# Tuning a minibinder against a GntR family regulator

Here is our target, a GntR family transcriptional regulator from Jiangellaceae, or possibly one domain of it: MVEITTDDPRPPYVQIADDIRAQIDAGALKAGEKLPSGRELSTRYGVASMTVQRAMQLLRSEGRVVSWQGRGNFIADAGPEDSTDTAARIAWLEQAVRGLTERVDSLDARLGKADRG

And here is our starting design, a 77-residue minibinder: SNNDSNRKVKVKFKDEQGKEMEVEITESLFKEIIKAVEEDTLDYEEHRKKINEQAGIDLTEDQFFAAAEKMLKIAEQ

Computed backbone of the complex, before any changes:
């Protein structure tokens, strides 16, 4: 873990999120792996507890971390489309395709009505 | 009146621009937020919504974390 510095113009919580993101990208933190507790991360980075909580919220909003109530924070899979479960990936893609198809059908119906003008 | 979880707590804090702000929430919600921090379950959307329901103010993300930080400081004293 890198030291949080005042030489960096970014807020400390952004520096923490960037460090964790870099570890995920480098494979040092793997999908499904549990992150240390907020208290432990606060100690490791030398920052207040709320600074860590904000970093975790940023990572959760990006889809990099998932929180399980009572169990902590975990490194997320890269998303359903990157899951090793092929059936889940197909189901997710099929839902996306259905949504797009419905939008195309709606547009097509409107263009047909416009031609009858 | 009953004085435990229904009591109100005033939390005065500053946002990122230095503006002084205040929210008034129940002691129950205050304790819930402190517990969420301790359990690593604090969630901006969930807890911002609860604050809005009680205080009538919809905090930005920066304002929410400033408020939560102040709540932690109050709880530690």
């Amino acid at each position: 873990m890198v030291e949080i510095t005042t030489d960096d113009p970014r807020p400390p919580y952004v520096q923490i999120a960037d460090d964790i993101r870099a570890q995920i990208d480098a494979g040092a933190l793997k999908a499904g792996e549990k992150l240390p507790s907020g208290r432990e991360l606060s100690t490791r980075y030398g920052v207040a507890s709320m600074t860590v909580q904000r970093a975790m919220q940023l990572l959760r909003s990006e889809g990099r971390v998932v929180s399980w109530q009572g169990r902590g924070n975990f490194i997320a899979d890269a998303g359903p489309e990157d899951s090793t479960d092929t059936a889940a990936r197909i189901a997710w893609l099929e839902q996306a395709v259905r949504g797009l198809t419905e939008r195309v059908d709606s547009l097509d119906a409107r263009l047909g009505k416009a031609d009858r003008g | 009146s009953n004085n435990d979880s229904n009591r109100k707590v005033k939390v005065k804090f500053k946002d990122e621009q230095g503006k002084e702000m205040e929210v008034e929430i129940t002691e129950s919600l205050f304790k819930e937020i402190i517990k969420a921090v301790e359990e690593d379950t604090l969630d901006y959307e969930e807890h911002r919504k609860k604050i809005n329901e009680q205080a009538g103010i919809d905090l930005t993300e920066d304002q929410f974390f400033a408020a939560a930080e102040k709540m932690l400081k109050i709880a530690e004293q």

The site spans helical target residues, including G38, R39, M50, Q53, R54, Q57 and R60, and a strand-and-loop stretch from S67 to N73. The binder faces it with helices 2, 3 and 4 and the loop around positions 40 to 43. Every structure you will meet is computed, and every effect on binding is judged from those predictions rather than measured.

## V37M, D40N, L42K and E61Q

We begin with V37M, D40N, L42K and E61Q, and predicted binding is sharply reduced. In the starting design, binder V37 and L42 lie against the target's M50, D40 hydrogen-bonds to its G38 and Q53, and E61 is peripheral. The mutant has no reliable placement. A charged lysine beside a nonpolar methionine is a plausible culprit, but we cannot separate the substitutions.

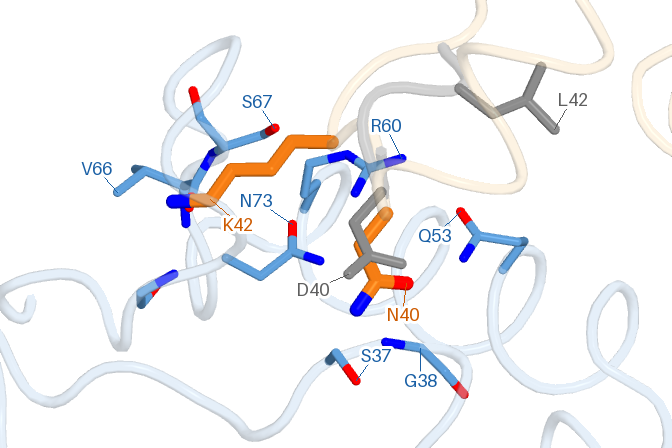
D40N and L42K are overlaid on the earlier pose near target G38, Q53 and R60, with old side chains gray, new ones orange and target residues blue. These views use one predicted model apiece and draw its polar contacts as dashes; only those that persist from model to model count as bonds in the text.

## L42I and F65L

L42I with F65L is predicted to be strongly deleterious. Both look conservative, yet the model can no longer settle on a complex. Binder L42 and F65 both touched target M50, and F65 also reached R54 and Q57. Branching closer to the backbone at 42, or losing the ring at 65, may spoil that fit.

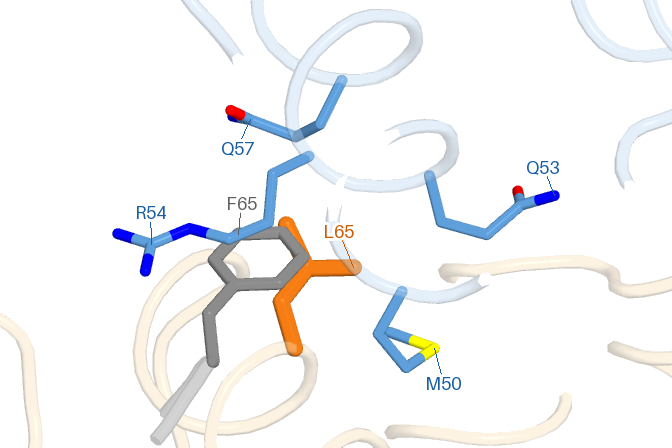
F65L is shown with target M50, Q53, R54 and Q57.

## V37E, Y44Q, A68M and E69M

With V37E, Y44Q, A68M and E69M, the binder is much less likely to bind, by the model, and its position becomes uncertain. Binder residues 37, 68 and 69 surrounded target M50, while Y44 lay along Q57. Adding charge at 37 and bulk at 68 could disturb the space around that methionine. We return to the starting design.

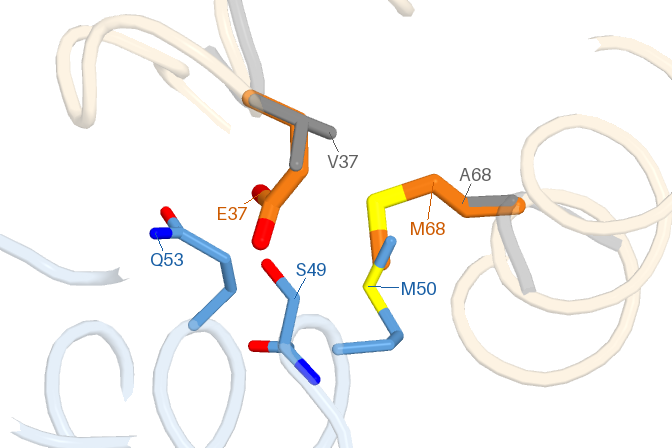
V37E and A68M are overlaid on the earlier pose by target S49, M50 and Q53.

## Y44H and E69L

Y44H plus E69L is computed to be highly unfavorable, with no dependable docking. Binder Y44 rested on target Q57 and bonded to it through the backbone, and E69 touched M50. You might expect leucine to suit a methionine neighbor, so the old contacts offer no clear explanation.

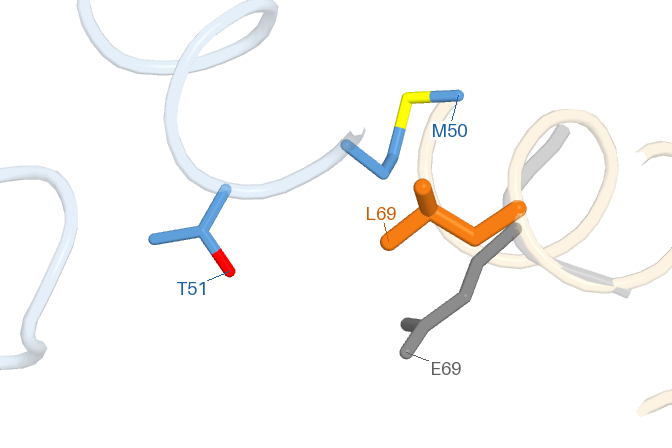
E69L is overlaid on the earlier pose beside target M50 and T51.

## D40G and F65Y

For D40G with F65Y, the predicted effect is positive. Binder position 40 gives up its contacts with target S37, G38 and Q53 and forms a backbone hydrogen bond to N73. Y65 keeps R54 but leaves M50 and Q57, and L72 also leaves M50.

Now notice the neighbors. The backbone of binder V37 bonds to target Q53, and that of E38 to the backbones of G38 and R39. Glycine, small and flexible, may let the main chain settle closer, though tyrosine could contribute too. This becomes the best design so far.

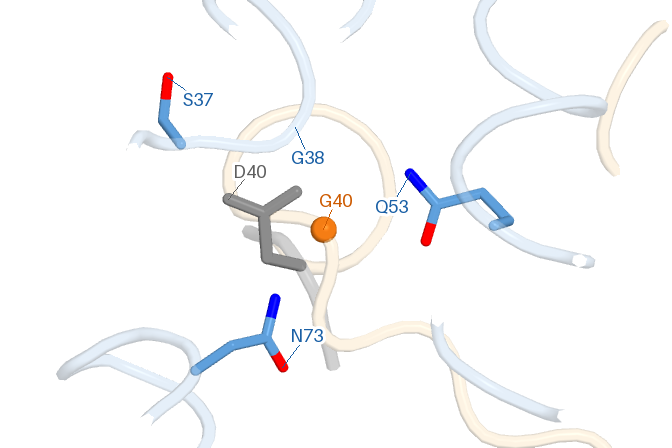
D40G is shown among target S37, G38, Q53 and N73.

## E39D, T41P, L42P and E69D

Building on that design, we try E39D, T41P, L42P and E69D, and predicted binding falls steeply. Binder E39 reached target G38 and G70, T41 sat against S67 and G72, L42 made backbone bonds to Q53 and R60, and E69 met M50. No trustworthy complex remains. Proline restricts the backbone and has no amide hydrogen to donate, so consecutive prolines may distort this loop.

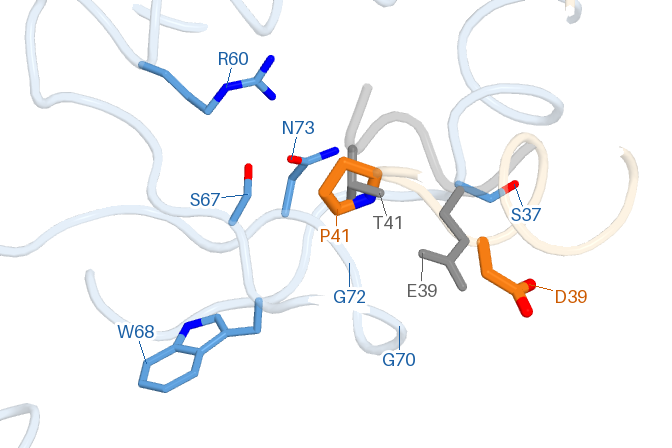
T41P and E39D are shown near target S67, G70 and G72.

## E32K and D43E

E32K and D43E together have a large negative predicted effect, leaving the binding mode unresolved. Binder E32 only grazed target Q69, while D43 hydrogen-bonded to Q57. One substitution reverses a charge and the other lengthens a side chain, but these modest contacts hardly explain so large a loss.

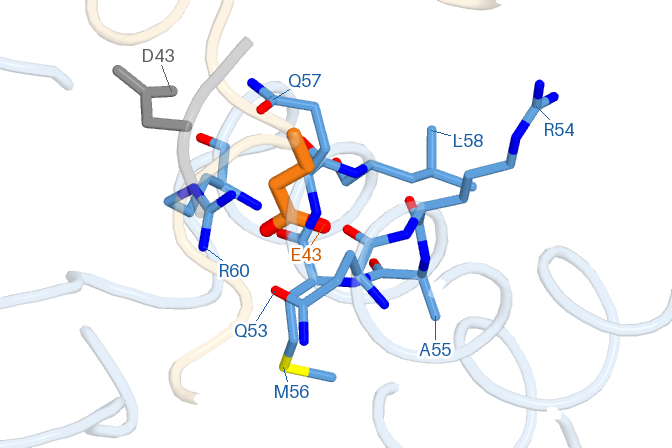
D43E is overlaid on the earlier pose near target Q53, Q57 and R60.

## E39R and L72F

The pair E39R and L72F is predicted to be deleterious, although the complex holds together. Binder R39 keeps the hydrogen bonds to target G38 and G70 but now leans on R71. F72 makes fuller contact with S49, and binder T41 shifts from S67 to G70. Placing one arginine against another may cost more than the new packing earns. We keep the D40G, F65Y design.

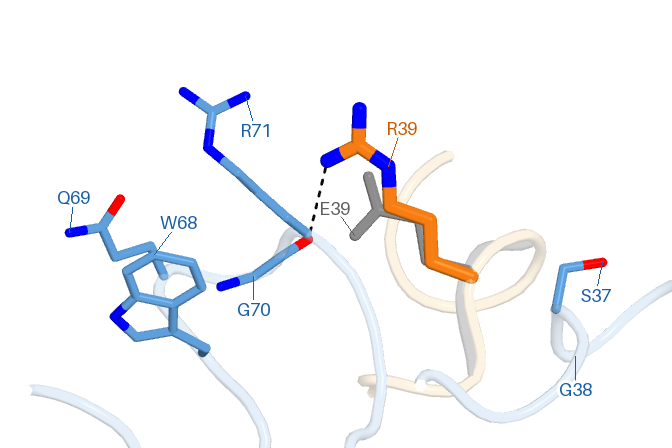
E39R is shown with target G38, G70 and R71.

## V37I, E38D, E39D and E46L

With V37I, E38D, E39D and E46L, predicted binding is improved. Binder I37 preserves the contacts with target M50 and Q53. D38 keeps its backbone bonds and adds a salt bridge to target R39, while D39 holds G38 but releases G70. L46 rests against target Q69, which glutamate only brushed. Binder T41 gains hydrogen bonds to Q69, and D43 loses its bond to Q57.

The charge pairing and the closer hold on Q69 are both plausible reasons. E39D also appeared in the proline mutant, a reminder that a group's outcome is no verdict on each member. We carry all four forward.

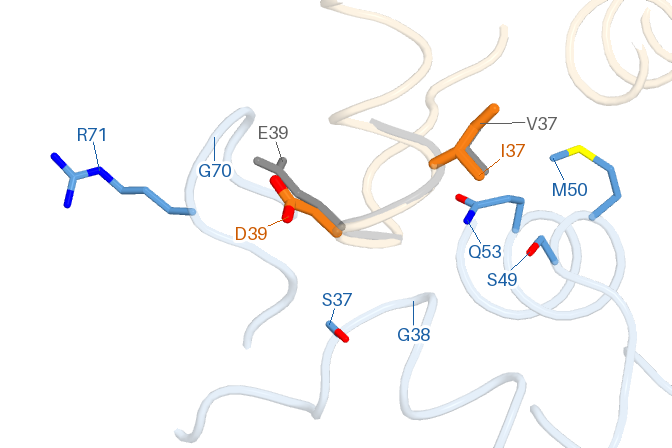
E39D and V37I are shown with target G38, M50, Q53 and G70.

## D39Y, T41N, E69R and L72R

D39Y, T41N, E69R and L72R make the binder far less likely to bind, by the model, which finds no convincing placement. Binder D39 bonded to target G38, and T41 fitted against S67 and G72 while bonding to Q69. Asparagine may not reproduce that fit. The arginines, replacing E69 by target M50 and L72 near S49, also bring positive charge toward an arginine-rich site.

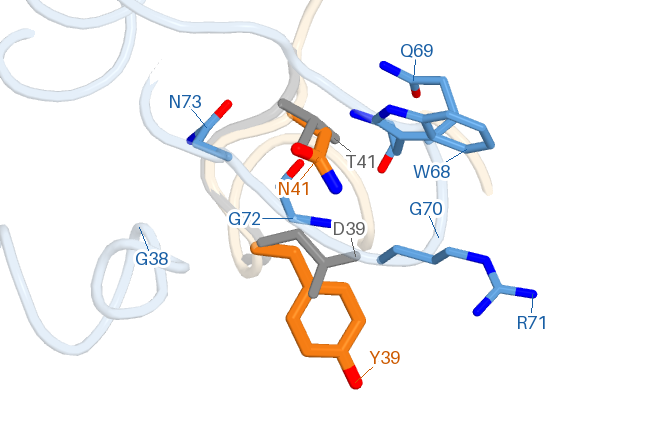
T41N and D39Y are overlaid on the earlier pose near target G38, Q69 and G72.

## A36E, I37D, D62E and E69R

The combination A36E, I37D, D62E and E69R is computed to be very unfavorable, and the pose is in doubt. Binder A36 lay at the fringe near target Q53 and Q69, I37 and E69 touched M50, and D62 paired with R54. As with V37E, an acid replaces a nonpolar neighbor of M50, which could carry a cost for shedding water.

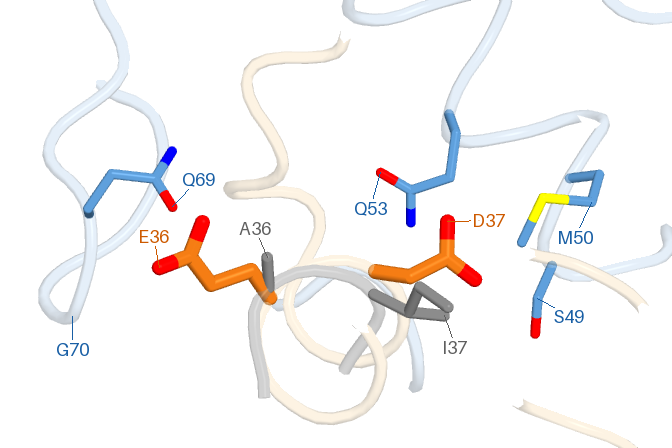
I37D and A36E are overlaid on the earlier pose near target M50, Q53 and Q69.

## D38N, L46V, Y65R and A68E

For D38N, L46V, Y65R and A68E, predicted binding is greatly reduced, with no clear bound arrangement. Each has a possible cost. Asparagine lacks the charge that paired with target R39, and valine has less reach toward Q69. Arginine replaces the ring lying on target R54, inviting repulsion, and glutamate puts charge and bulk beside M50.

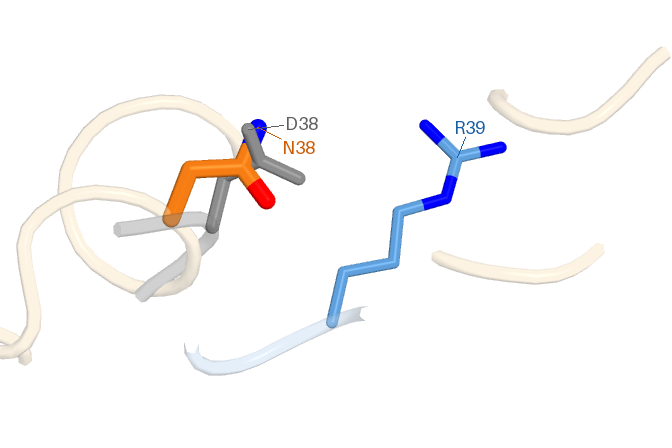
D38N is shown with target R39.

## D4E, Y44L, E45D and N52Y

D4E, Y44L, E45D and N52Y are together predicted to be beneficial. Binder positions 4, 45 and 52 make no lasting target contact before or after. At 44, tyrosine was by now offering only a backbone bond to target Q57; leucine keeps that bond and also nestles against the glutamine. That is the likeliest explanation, though the others could act through the binder's fold. This is now the best design so far.

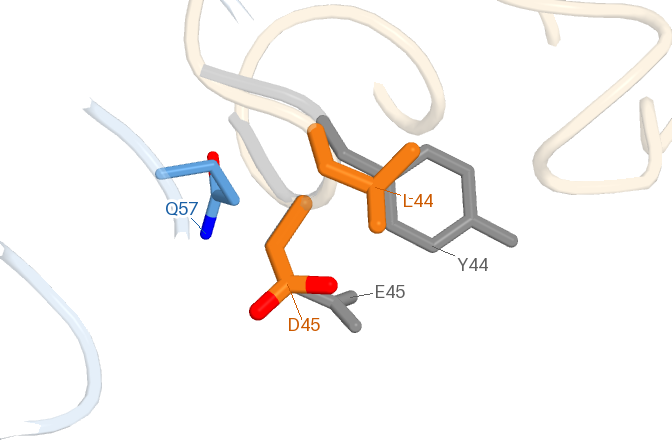
Y44L and E45D are shown with target Q57.

## H47Y and D62E

H47Y with D62E has a strongly negative predicted effect. Locally, little changes: binder Y47 still hydrogen-bonds to target Q69, and E62 still forms a salt bridge with R54. But look at the loop, where binder T41 loses its bonds to Q69 and L42 comes away from M50. The longer side chains may keep their partners by displacing the rest of the interface.

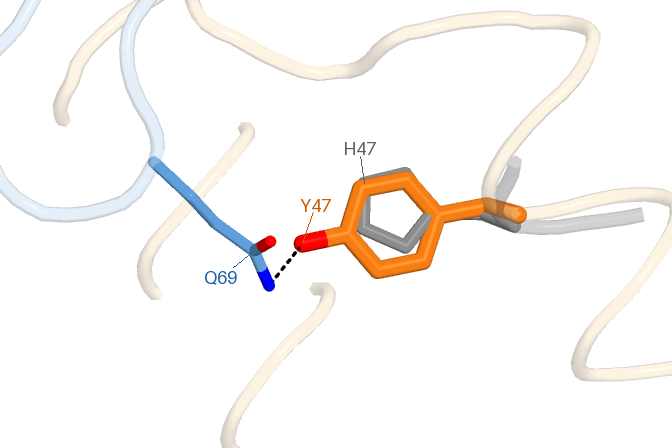
H47Y is shown with target Q69.

## D38N, T41Q, L42K and L44V

D38N, T41Q, L42K and L44V are predicted to be severely deleterious, and the model cannot place the mutant with confidence. Binder D38 paired with target R39, T41 engaged S67, Q69 and G72, L42 covered M50 and Q53, and L44 met Q57. D38N and L42K have each appeared in another unfavorable mutant, which is suggestive, though neither has been tested alone.

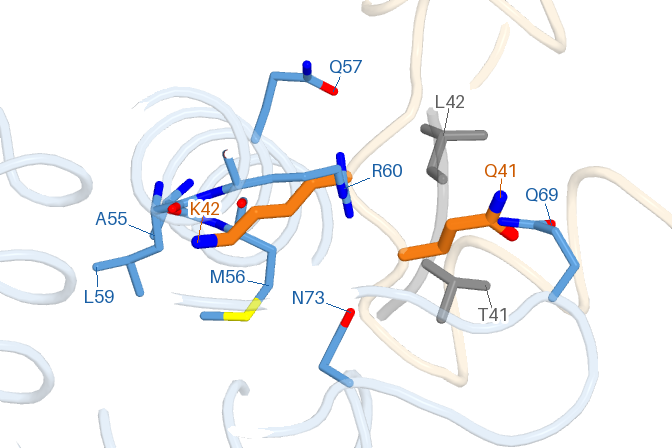
L42K and T41Q are overlaid on the earlier pose near target Q57, R60, Q69 and N73.

## I37S, D39L, D43Q and E69W

With I37S, D39L, D43Q and E69W, binding is much less likely, by the model, and no well-defined complex emerges. Binder D39 bonded to target G38 through its backbone, and D43 made only glancing contacts. I37 and E69 both touched M50, so serine may leave a gap there while tryptophan crowds it.

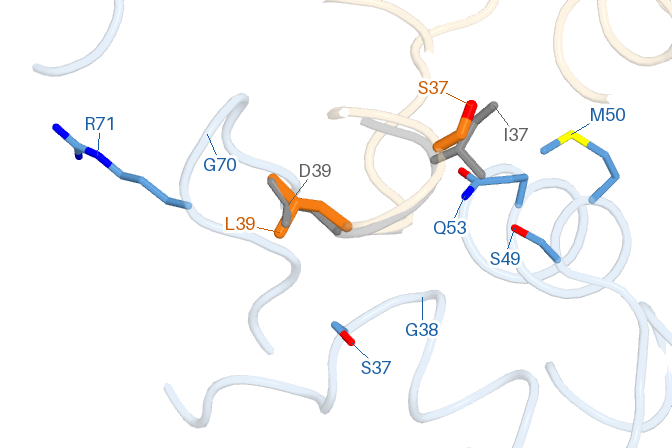
D39L and I37S are shown near target G38, M50 and Q53.

## D43H, L46Q, H47T and D62W

D43H, L46Q, H47T and D62W cause a large drop in predicted binding and leave the docking ambiguous. Binder D43 was marginal, but L46 and H47 both engaged target Q69, and D62 paired with R54. Tryptophan cannot form that salt bridge, and threonine may be too short to reach Q69.

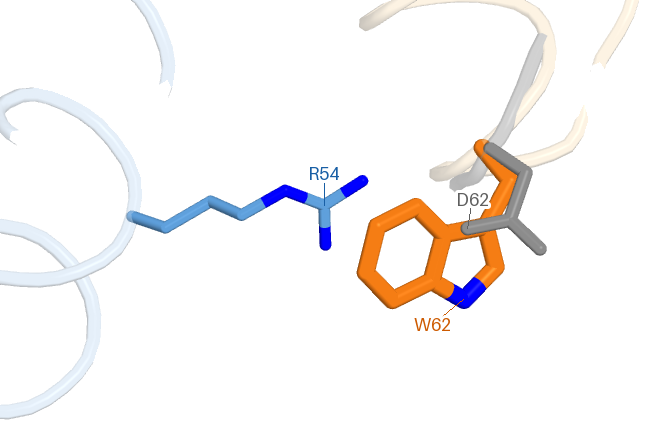
D62W is overlaid on the earlier pose beside target R54.

## What this target wants

The overall best design carries D4E, V37I, E38D, E39D, D40G, Y44L, E45D, E46L, N52Y and F65Y. Its modelled interface is confident, and its predicted binding is greatly improved over the start.

Here is its sequence: SNNESNRKVKVKFKDEQGKEMEVEITESLFKEIIKAIDDGTLDLDLHRKKIYEQAGIDLTEDQFYAAAEKMLKIAEQ

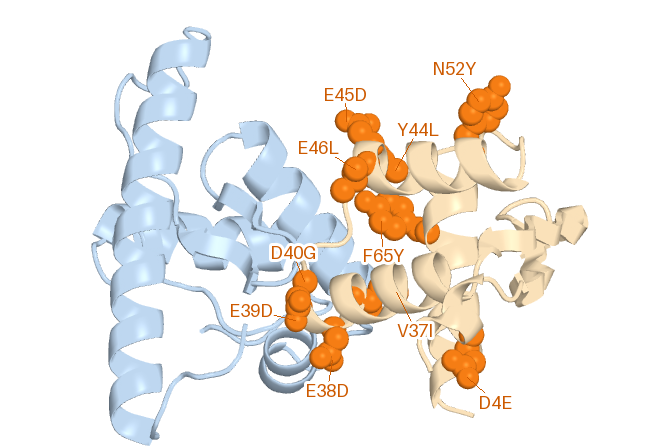
The whole final complex is shown with the target pale blue, the binder pale orange and side chains that differ from the start as orange spheres.

So what do the predictions favor? Since substitutions always came in groups, take these as patterns. At the center, they favor a binder whose residues 37 to 42 make backbone hydrogen bonds to target G38, R39, Q53 and N73, with glycine at 40 and threonine at 41 fitting the stretch from S67 to G72.

Around target M50, they favor nonpolar I37 and L42, a small A68 and the original E69, whose every replacement came in an unfavorable mutant. The target's glutamines are met by leucines, binder L44 at Q57 and L46 at Q69, with T41 and H47 supplying hydrogen bonds to Q69. Its arginines are met by acids: binder D38 at R39, and E61 and D62 at R54, alongside the ring of Y65.

The predictions argue against prolines in the loop, charged residues at 37, 42 or 68, and positive side chains facing the target's arginines. They also caution against lengthening 47 and 62, where a mutant can keep its local bonds and still lose contacts elsewhere.